# Fitting a minibinder to a polymerase beta nucleotidyltransferase domain

On one helix of the target sits an arginine that makes hydrogen bonds with both helices of the starting design, a 64-residue minibinder. The target is a polymerase beta nucleotidyltransferase domain-containing protein from Actinomycetota. Every structure and binding verdict here comes from computation, not experiment.

Target: MIVVIPGALRGEIIDVLRGAGARFAFLHGSRASGACRPDSDVDVAAWWPGRAPQSFDVLLPPCVDLMVLNHAPLELAGRVALGGVLLFDDDPPARVHWVATTRKIYADELPRIRRSHREFMESMLRGR

Starting binder: MSEEEEELIELAVKLSEIIQTLVERLWDIVDSGDESEEAKKKAETLEKIISKLRSILDEVYEQL

Structure prediction before any mutation:
């Protein structure tokens, strides 16, 4: 699924992220569902080779939400690694390595995540 | 890093570059605002090809 944003906005996002030192970035989130609303935020995820900034220190347009992949929770980073749309990639070996590593870690954690979800659903059903 | 892992990484890079080229072409069509049947058909075809290539890339990642 391809997330659609205006070309000018897409270019500005890329320029800001590169200027902040990010080596690659993805589009992700609900806009990929095809149910985008005009006032919906644009979800972007980016990665840094060394010390990564906090998201609030990167000055992006107001409609853009930034996830710093270096600090992201595994469940969110895993979703990006599986389905994110690449915006730019200035370090292809690093990007491939990050994606492969994150997918492996996420897959290793899926049985535990699924068990926790099942236990939560069973607890809700018992409380009926 | 093994020689086999290096070859798989290179393949993933190359597949990603092809996908990125096609995504950029799809974005060009969407950004143009061209609503002709020809443009819609081109966009639909690109979306299908991109989807298939992403599936192949997923398989490459599973080997890493």

That arginine, R95, shares a target helix with V96, A100 and R103. The site also includes a strand carrying V85 and L86, and an N-terminal loop carrying I2 and V4. Each mutant changes one binder residue in the working design, the best so far.

## 1. R to Q at position 54

R54, on the binder's second helix, hydrogen-bonds to the backbone of target G83 and G84. Can a shorter, neutral side chain stand in?

The mutant scores about level with the working design and is set aside. It adopts another pose, where Q54 only grazes target I2, V3 and V85, so the tie says little about the original bonds.

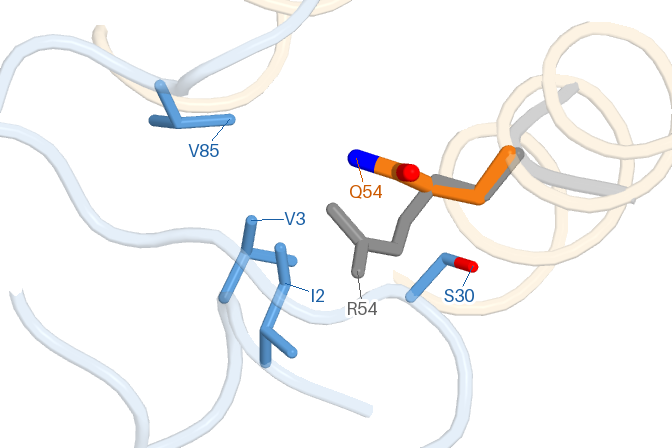
R to Q at position 54 near target I2, V3, S30 and V85, with the old side chain gray, the new one orange and target residues blue. Each close-up shows one of several predicted models, with close polar atoms joined by dashes; the discussion ignores those that don't recur across predictions.

## 2. L to A at position 64

The binder's last residue, L64, rests against target A100, and its backbone hydrogen-bonds to target K104. Is a methyl group enough here?

This mutant scores below the working design. The pose changes, and the backbone of A64 bonds to target R114 instead. Leucine may help hold this end in place.

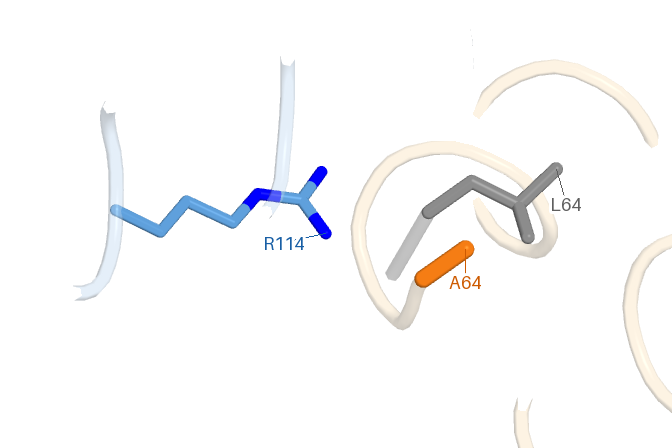
L to A at position 64, with target R114.

## 3. I to V at position 50

I50, on the second helix, lies against target I2. What does removing one carbon do?

Very little: the scores are similar, and I50 stays. Valine still meets I2, though in a different pose, suggesting that either branched side chain can serve.

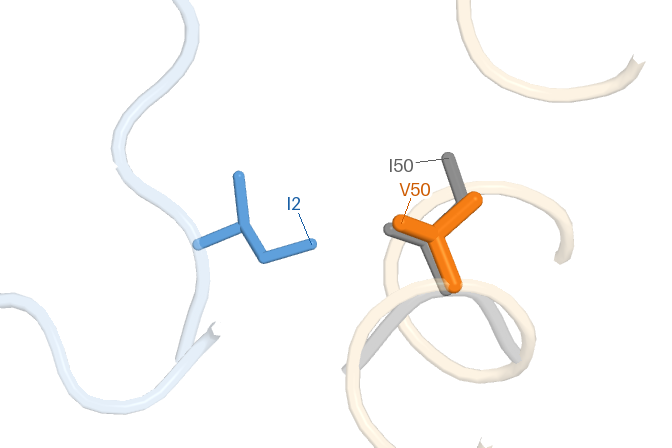
I to V at position 50, with target I2.

## 4. V to F at position 13

V13, on the binder's first helix, touches target P92. How does an aromatic ring fare there?

It scores far below the working design, with no reliable pose. The ring probably needs more room than the start of this target helix allows.

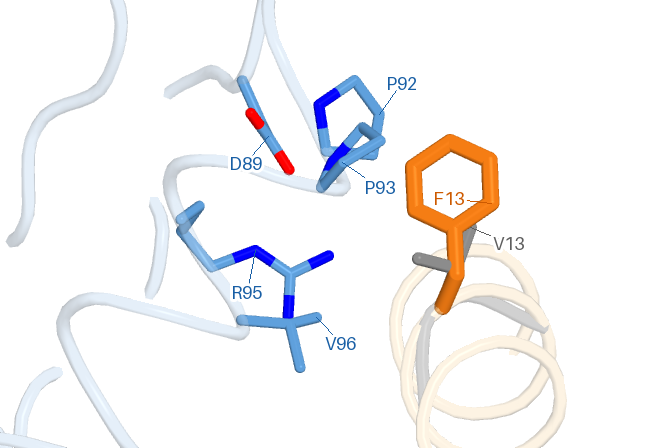
V to F at position 13, overlaid on the earlier pose near target P92, R95 and V96.

## 5. L to K at position 64

L64 covers target A100 and bonds through its backbone to target K104. What happens with a long, charged side chain?

The mutant scores roughly even and is not kept. K64 finds no lasting contact and the binder sits differently, so the contacts leave the tie unexplained.

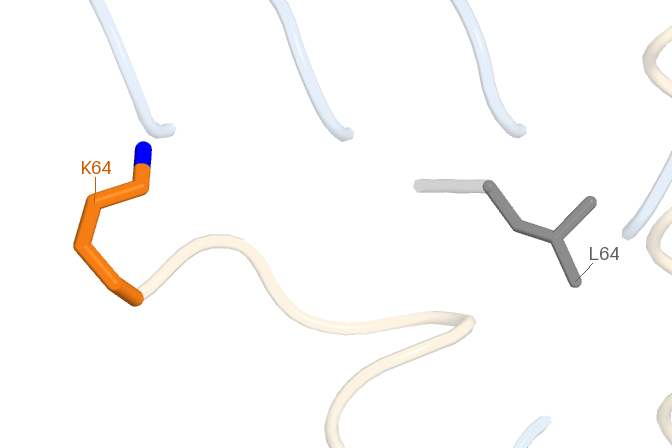
L to K at position 64, with no target residue close enough to draw.

## 6. W to Q at position 27

W27, on the first helix, contacts target I2, R10 and V85 and hydrogen-bonds to the backbone of target V3. Can a smaller polar residue do that job?

The score hardly moves, and W27 stays. Q27 touches R10 and bonds to the backbone of target I5, while binder D31 trades its salt bridge with R10 for a bond to the backbone of target G7. These new bonds may offset the lost ring.

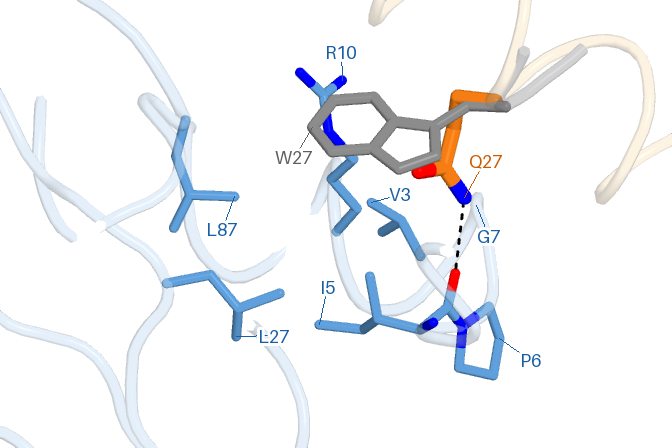
W to Q at position 27, with target V3, I5, G7 and R10.

## 7. S to Y at position 16

S16, on the first helix, hydrogen-bonds to target R95. How does a hydroxyl carried on a ring compare?

Tyrosine scores far below serine and yields no dependable pose. A rigid ring may be hard to fit beside R95.

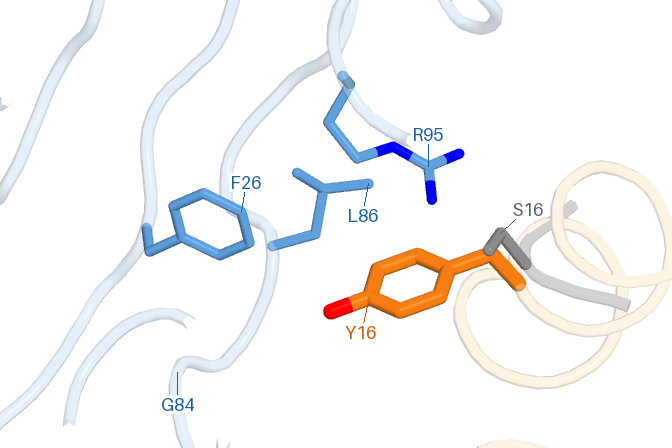
S to Y at position 16, with target F26, G84, L86 and R95.

## 8. V to I at position 23

V23, on the first helix, only brushes target I2 and V85. What does one more carbon bring?

The mutant scores above the working design and replaces it. I23 settles against V85, apparently filling a small hydrophobic gap. Binder W27 also moves its contact from target I2 to V4, and binder D31 gains a bond to the backbone of target G7.

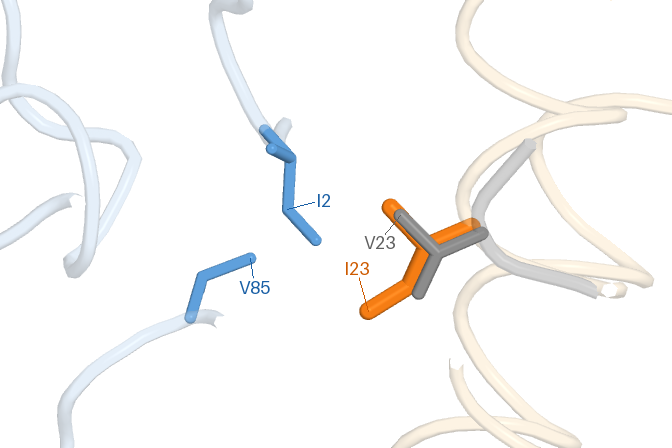
V to I at position 23, with target I2 and V85.

## 9. I to F at position 23

I23 now leans on target V85. Does a larger hydrophobic group suit this spot?

The result falls far below the working design. F23 reaches both target I2 and V85, but the pose shifts, suggesting that the ring displaces the binder.

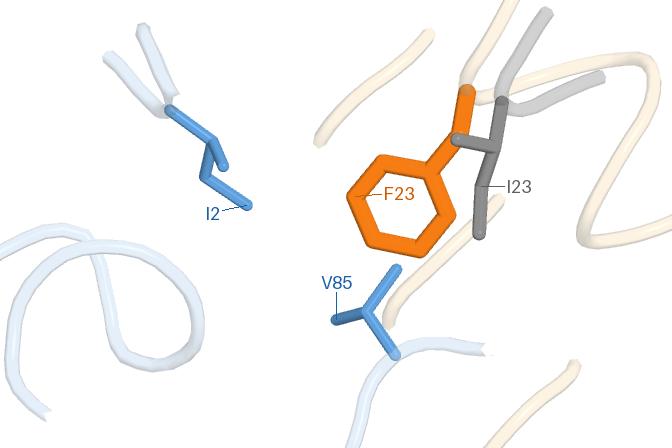
I to F at position 23, with target I2 and V85.

## 10. R to M at position 54

In the working design, R54 hydrogen-bonds to the backbone of target G84. Can a long nonpolar chain replace it?

Methionine scores far below arginine and holds no consistent contact. Unlike arginine or glutamine, its side chain cannot donate a hydrogen bond, which may matter beside exposed backbone.

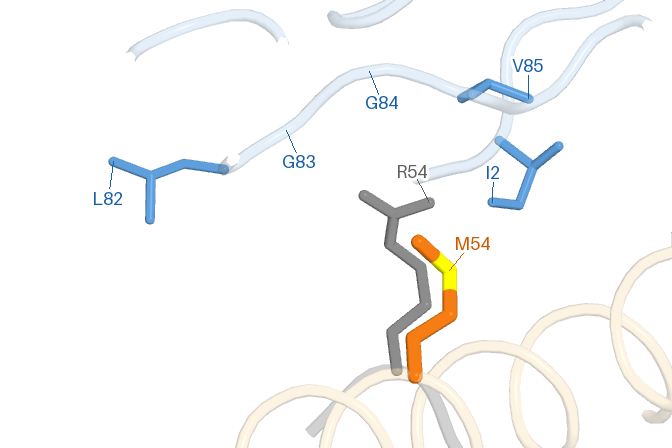
R to M at position 54, with target I2, G83, G84 and V85.

## 11. L to A at position 64

L64 still touches target A100 and bonds to target K104. How does alanine fare with I23 present?

Here it scores far below the working design. The backbone bond to K104 survives but the A100 contact disappears, pointing to a role for the leucine side chain.

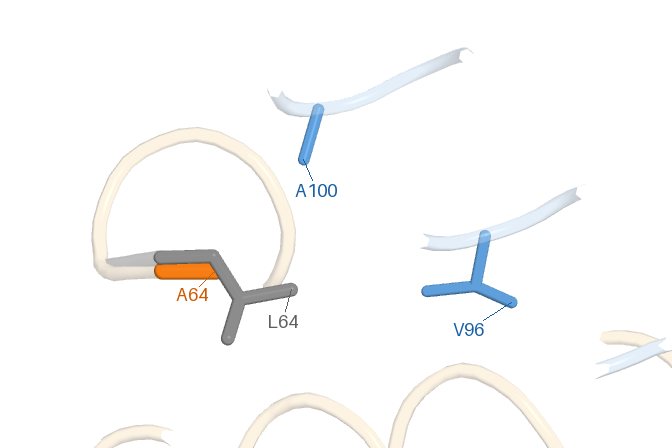
L to A at position 64, with target V96 and A100.

## 12. V to F at position 13

V13 now contacts both target P92 and V96. Does phenylalanine fit in this setting?

Again the mutant scores far below the working design, without a trustworthy pose. Crowding remains the likely cause.

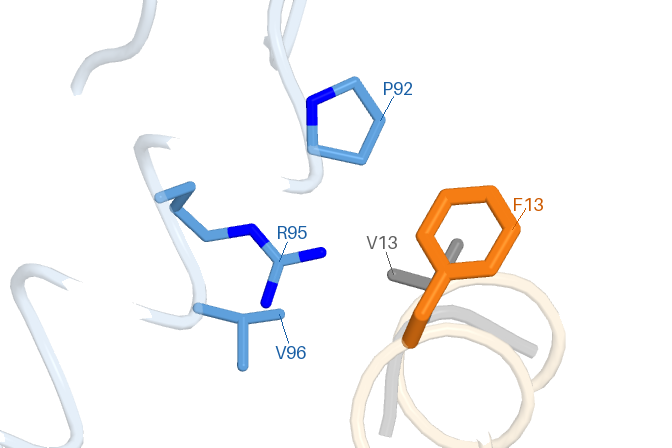
V to F at position 13, with target P92, R95 and V96.

## 13. L to Q at position 64

L64 keeps its contacts with target A100 and K104. What about a polar residue of similar size?

Glutamine lands far below leucine and makes no stable contact. An amide is probably a poor partner for the methyl of A100, although lysine's earlier tie, in another pose, limits any simple rule.

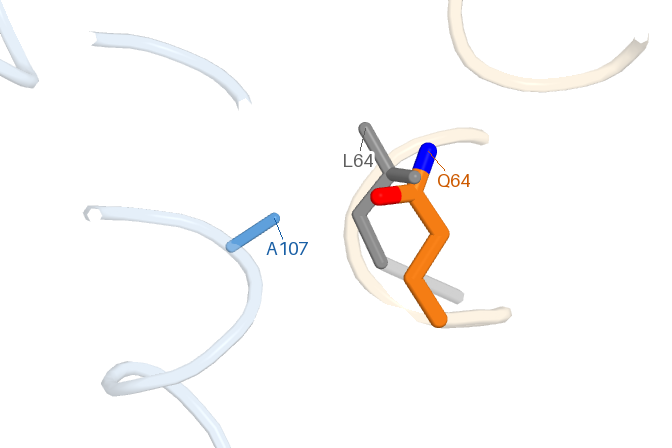
L to Q at position 64, with target A107.

## 14. I to M at position 23

I23 sits against target V85. Will a flexible, unbranched chain serve?

The mutant scores far below the working design. M23 meets target I2 and loses V85. Taken with valine and phenylalanine, this suggests that isoleucine's particular shape matters.

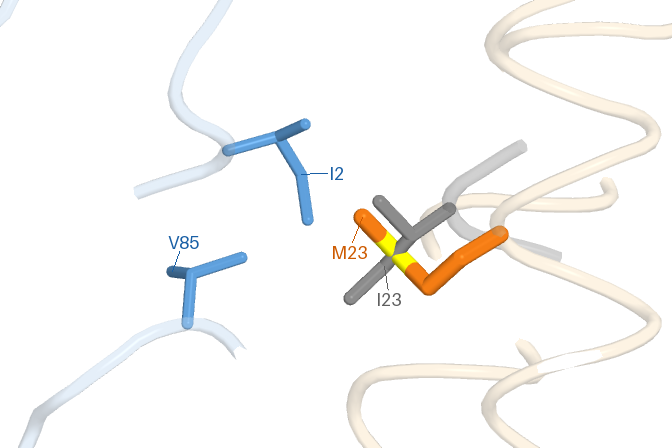
I to M at position 23, with target I2 and V85.

## 15. S to K at position 16

S16 retains its hydrogen bond to target R95. How does a long, positive side chain behave here?

Its score drops far below the working design's, and no convincing pose emerges. Repulsion between lysine and R95 is a plausible reason.

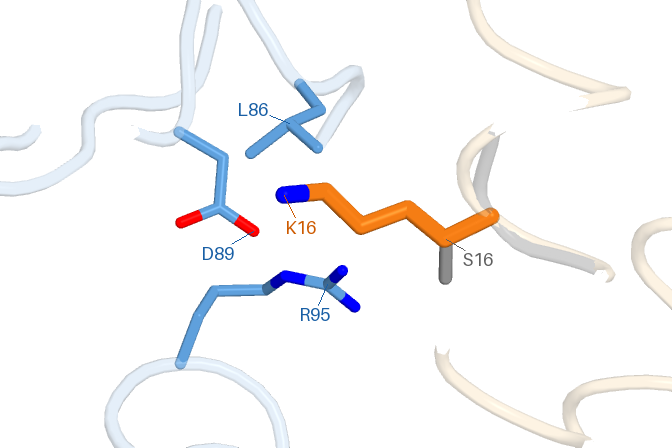
S to K at position 16, overlaid on the earlier pose near target L86, D89 and R95.

## 16. I to V at position 9

I9, on the first helix, touched target V96 at the start but now only skims it. What does shortening it do?

Valine scores above isoleucine and joins I23 in the working design. V9 makes fuller contact with V96, perhaps because a smaller side chain lets the helices nestle together.

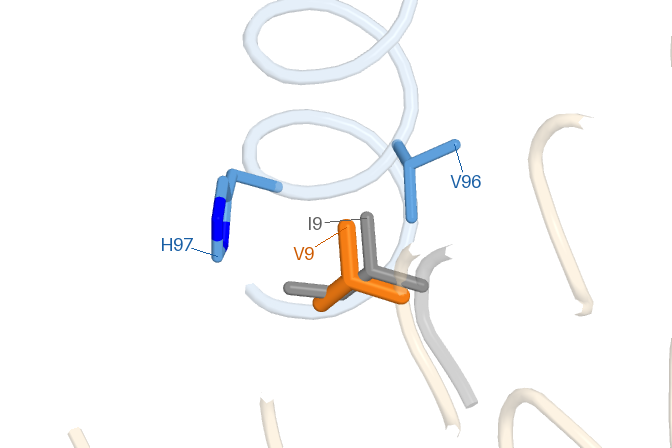
I to V at position 9, with target V96 and H97.

## 17. S to Q at position 16

S16 reaches target R95 through a hydrogen bond. How does a longer, neutral amide compare?

This mutant scores far above the working design and is kept. Q16 lies against both target L86 and R95, giving up serine's hydrogen bond. It seems to span the gap without tyrosine's bulk or lysine's charge.

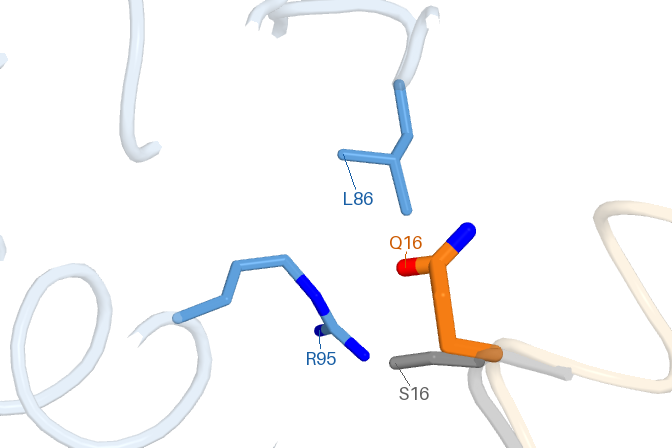
S to Q at position 16, with target L86 and R95.

## What this target asks of a binder

The best design carries I to V at position 9, S to Q at position 16 and V to I at position 23. It scores far above the start, with a confidently predicted interface.

Final binder: MSEEEEELVELAVKLQEIIQTLIERLWDIVDSGDESEEAKKKAETLEKIISKLRSILDEVYEQL

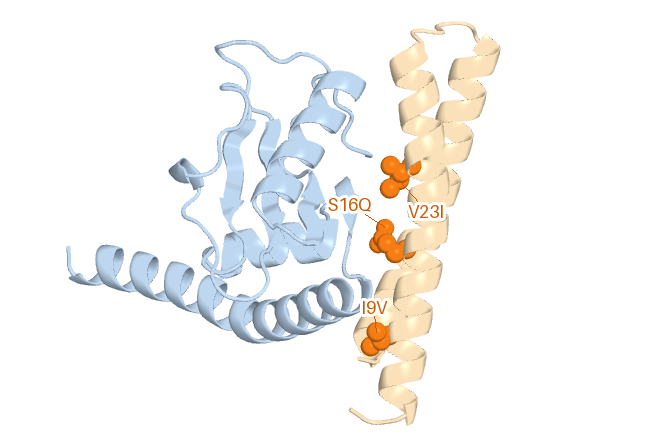
The final complex, with the target pale blue, the binder pale orange and the changed side chains as orange spheres.

Along the binder's first helix, the predictions favor compact, branched side chains: valine at 9 against target V96, valine at 13 against target P92, and isoleucine at 23 against target V85. Position 16 does best with neutral, flexible glutamine beside target L86 and R95. On the second helix and tail, they favor keeping R54 at the backbone of target G83 and G84, and L64 over target A100. Positions 27 and 50 appear more tolerant, each having tied with one smaller residue.

Other modelled contacts go untested. Binder D31 and D58 form salt bridges with target R10 and R103, binder Q20 bonds to the backbone of target L86, and binder Y61 bonds to target R95 while lying along its helix. Binder A12, L26 and V30 meet target V96, I2 and V4, respectively.

The predictions argue against the aromatic rings tried at binder positions 13, 16 and 23, lysine at 16, methionine at 23 or 54, and alanine or glutamine at 64.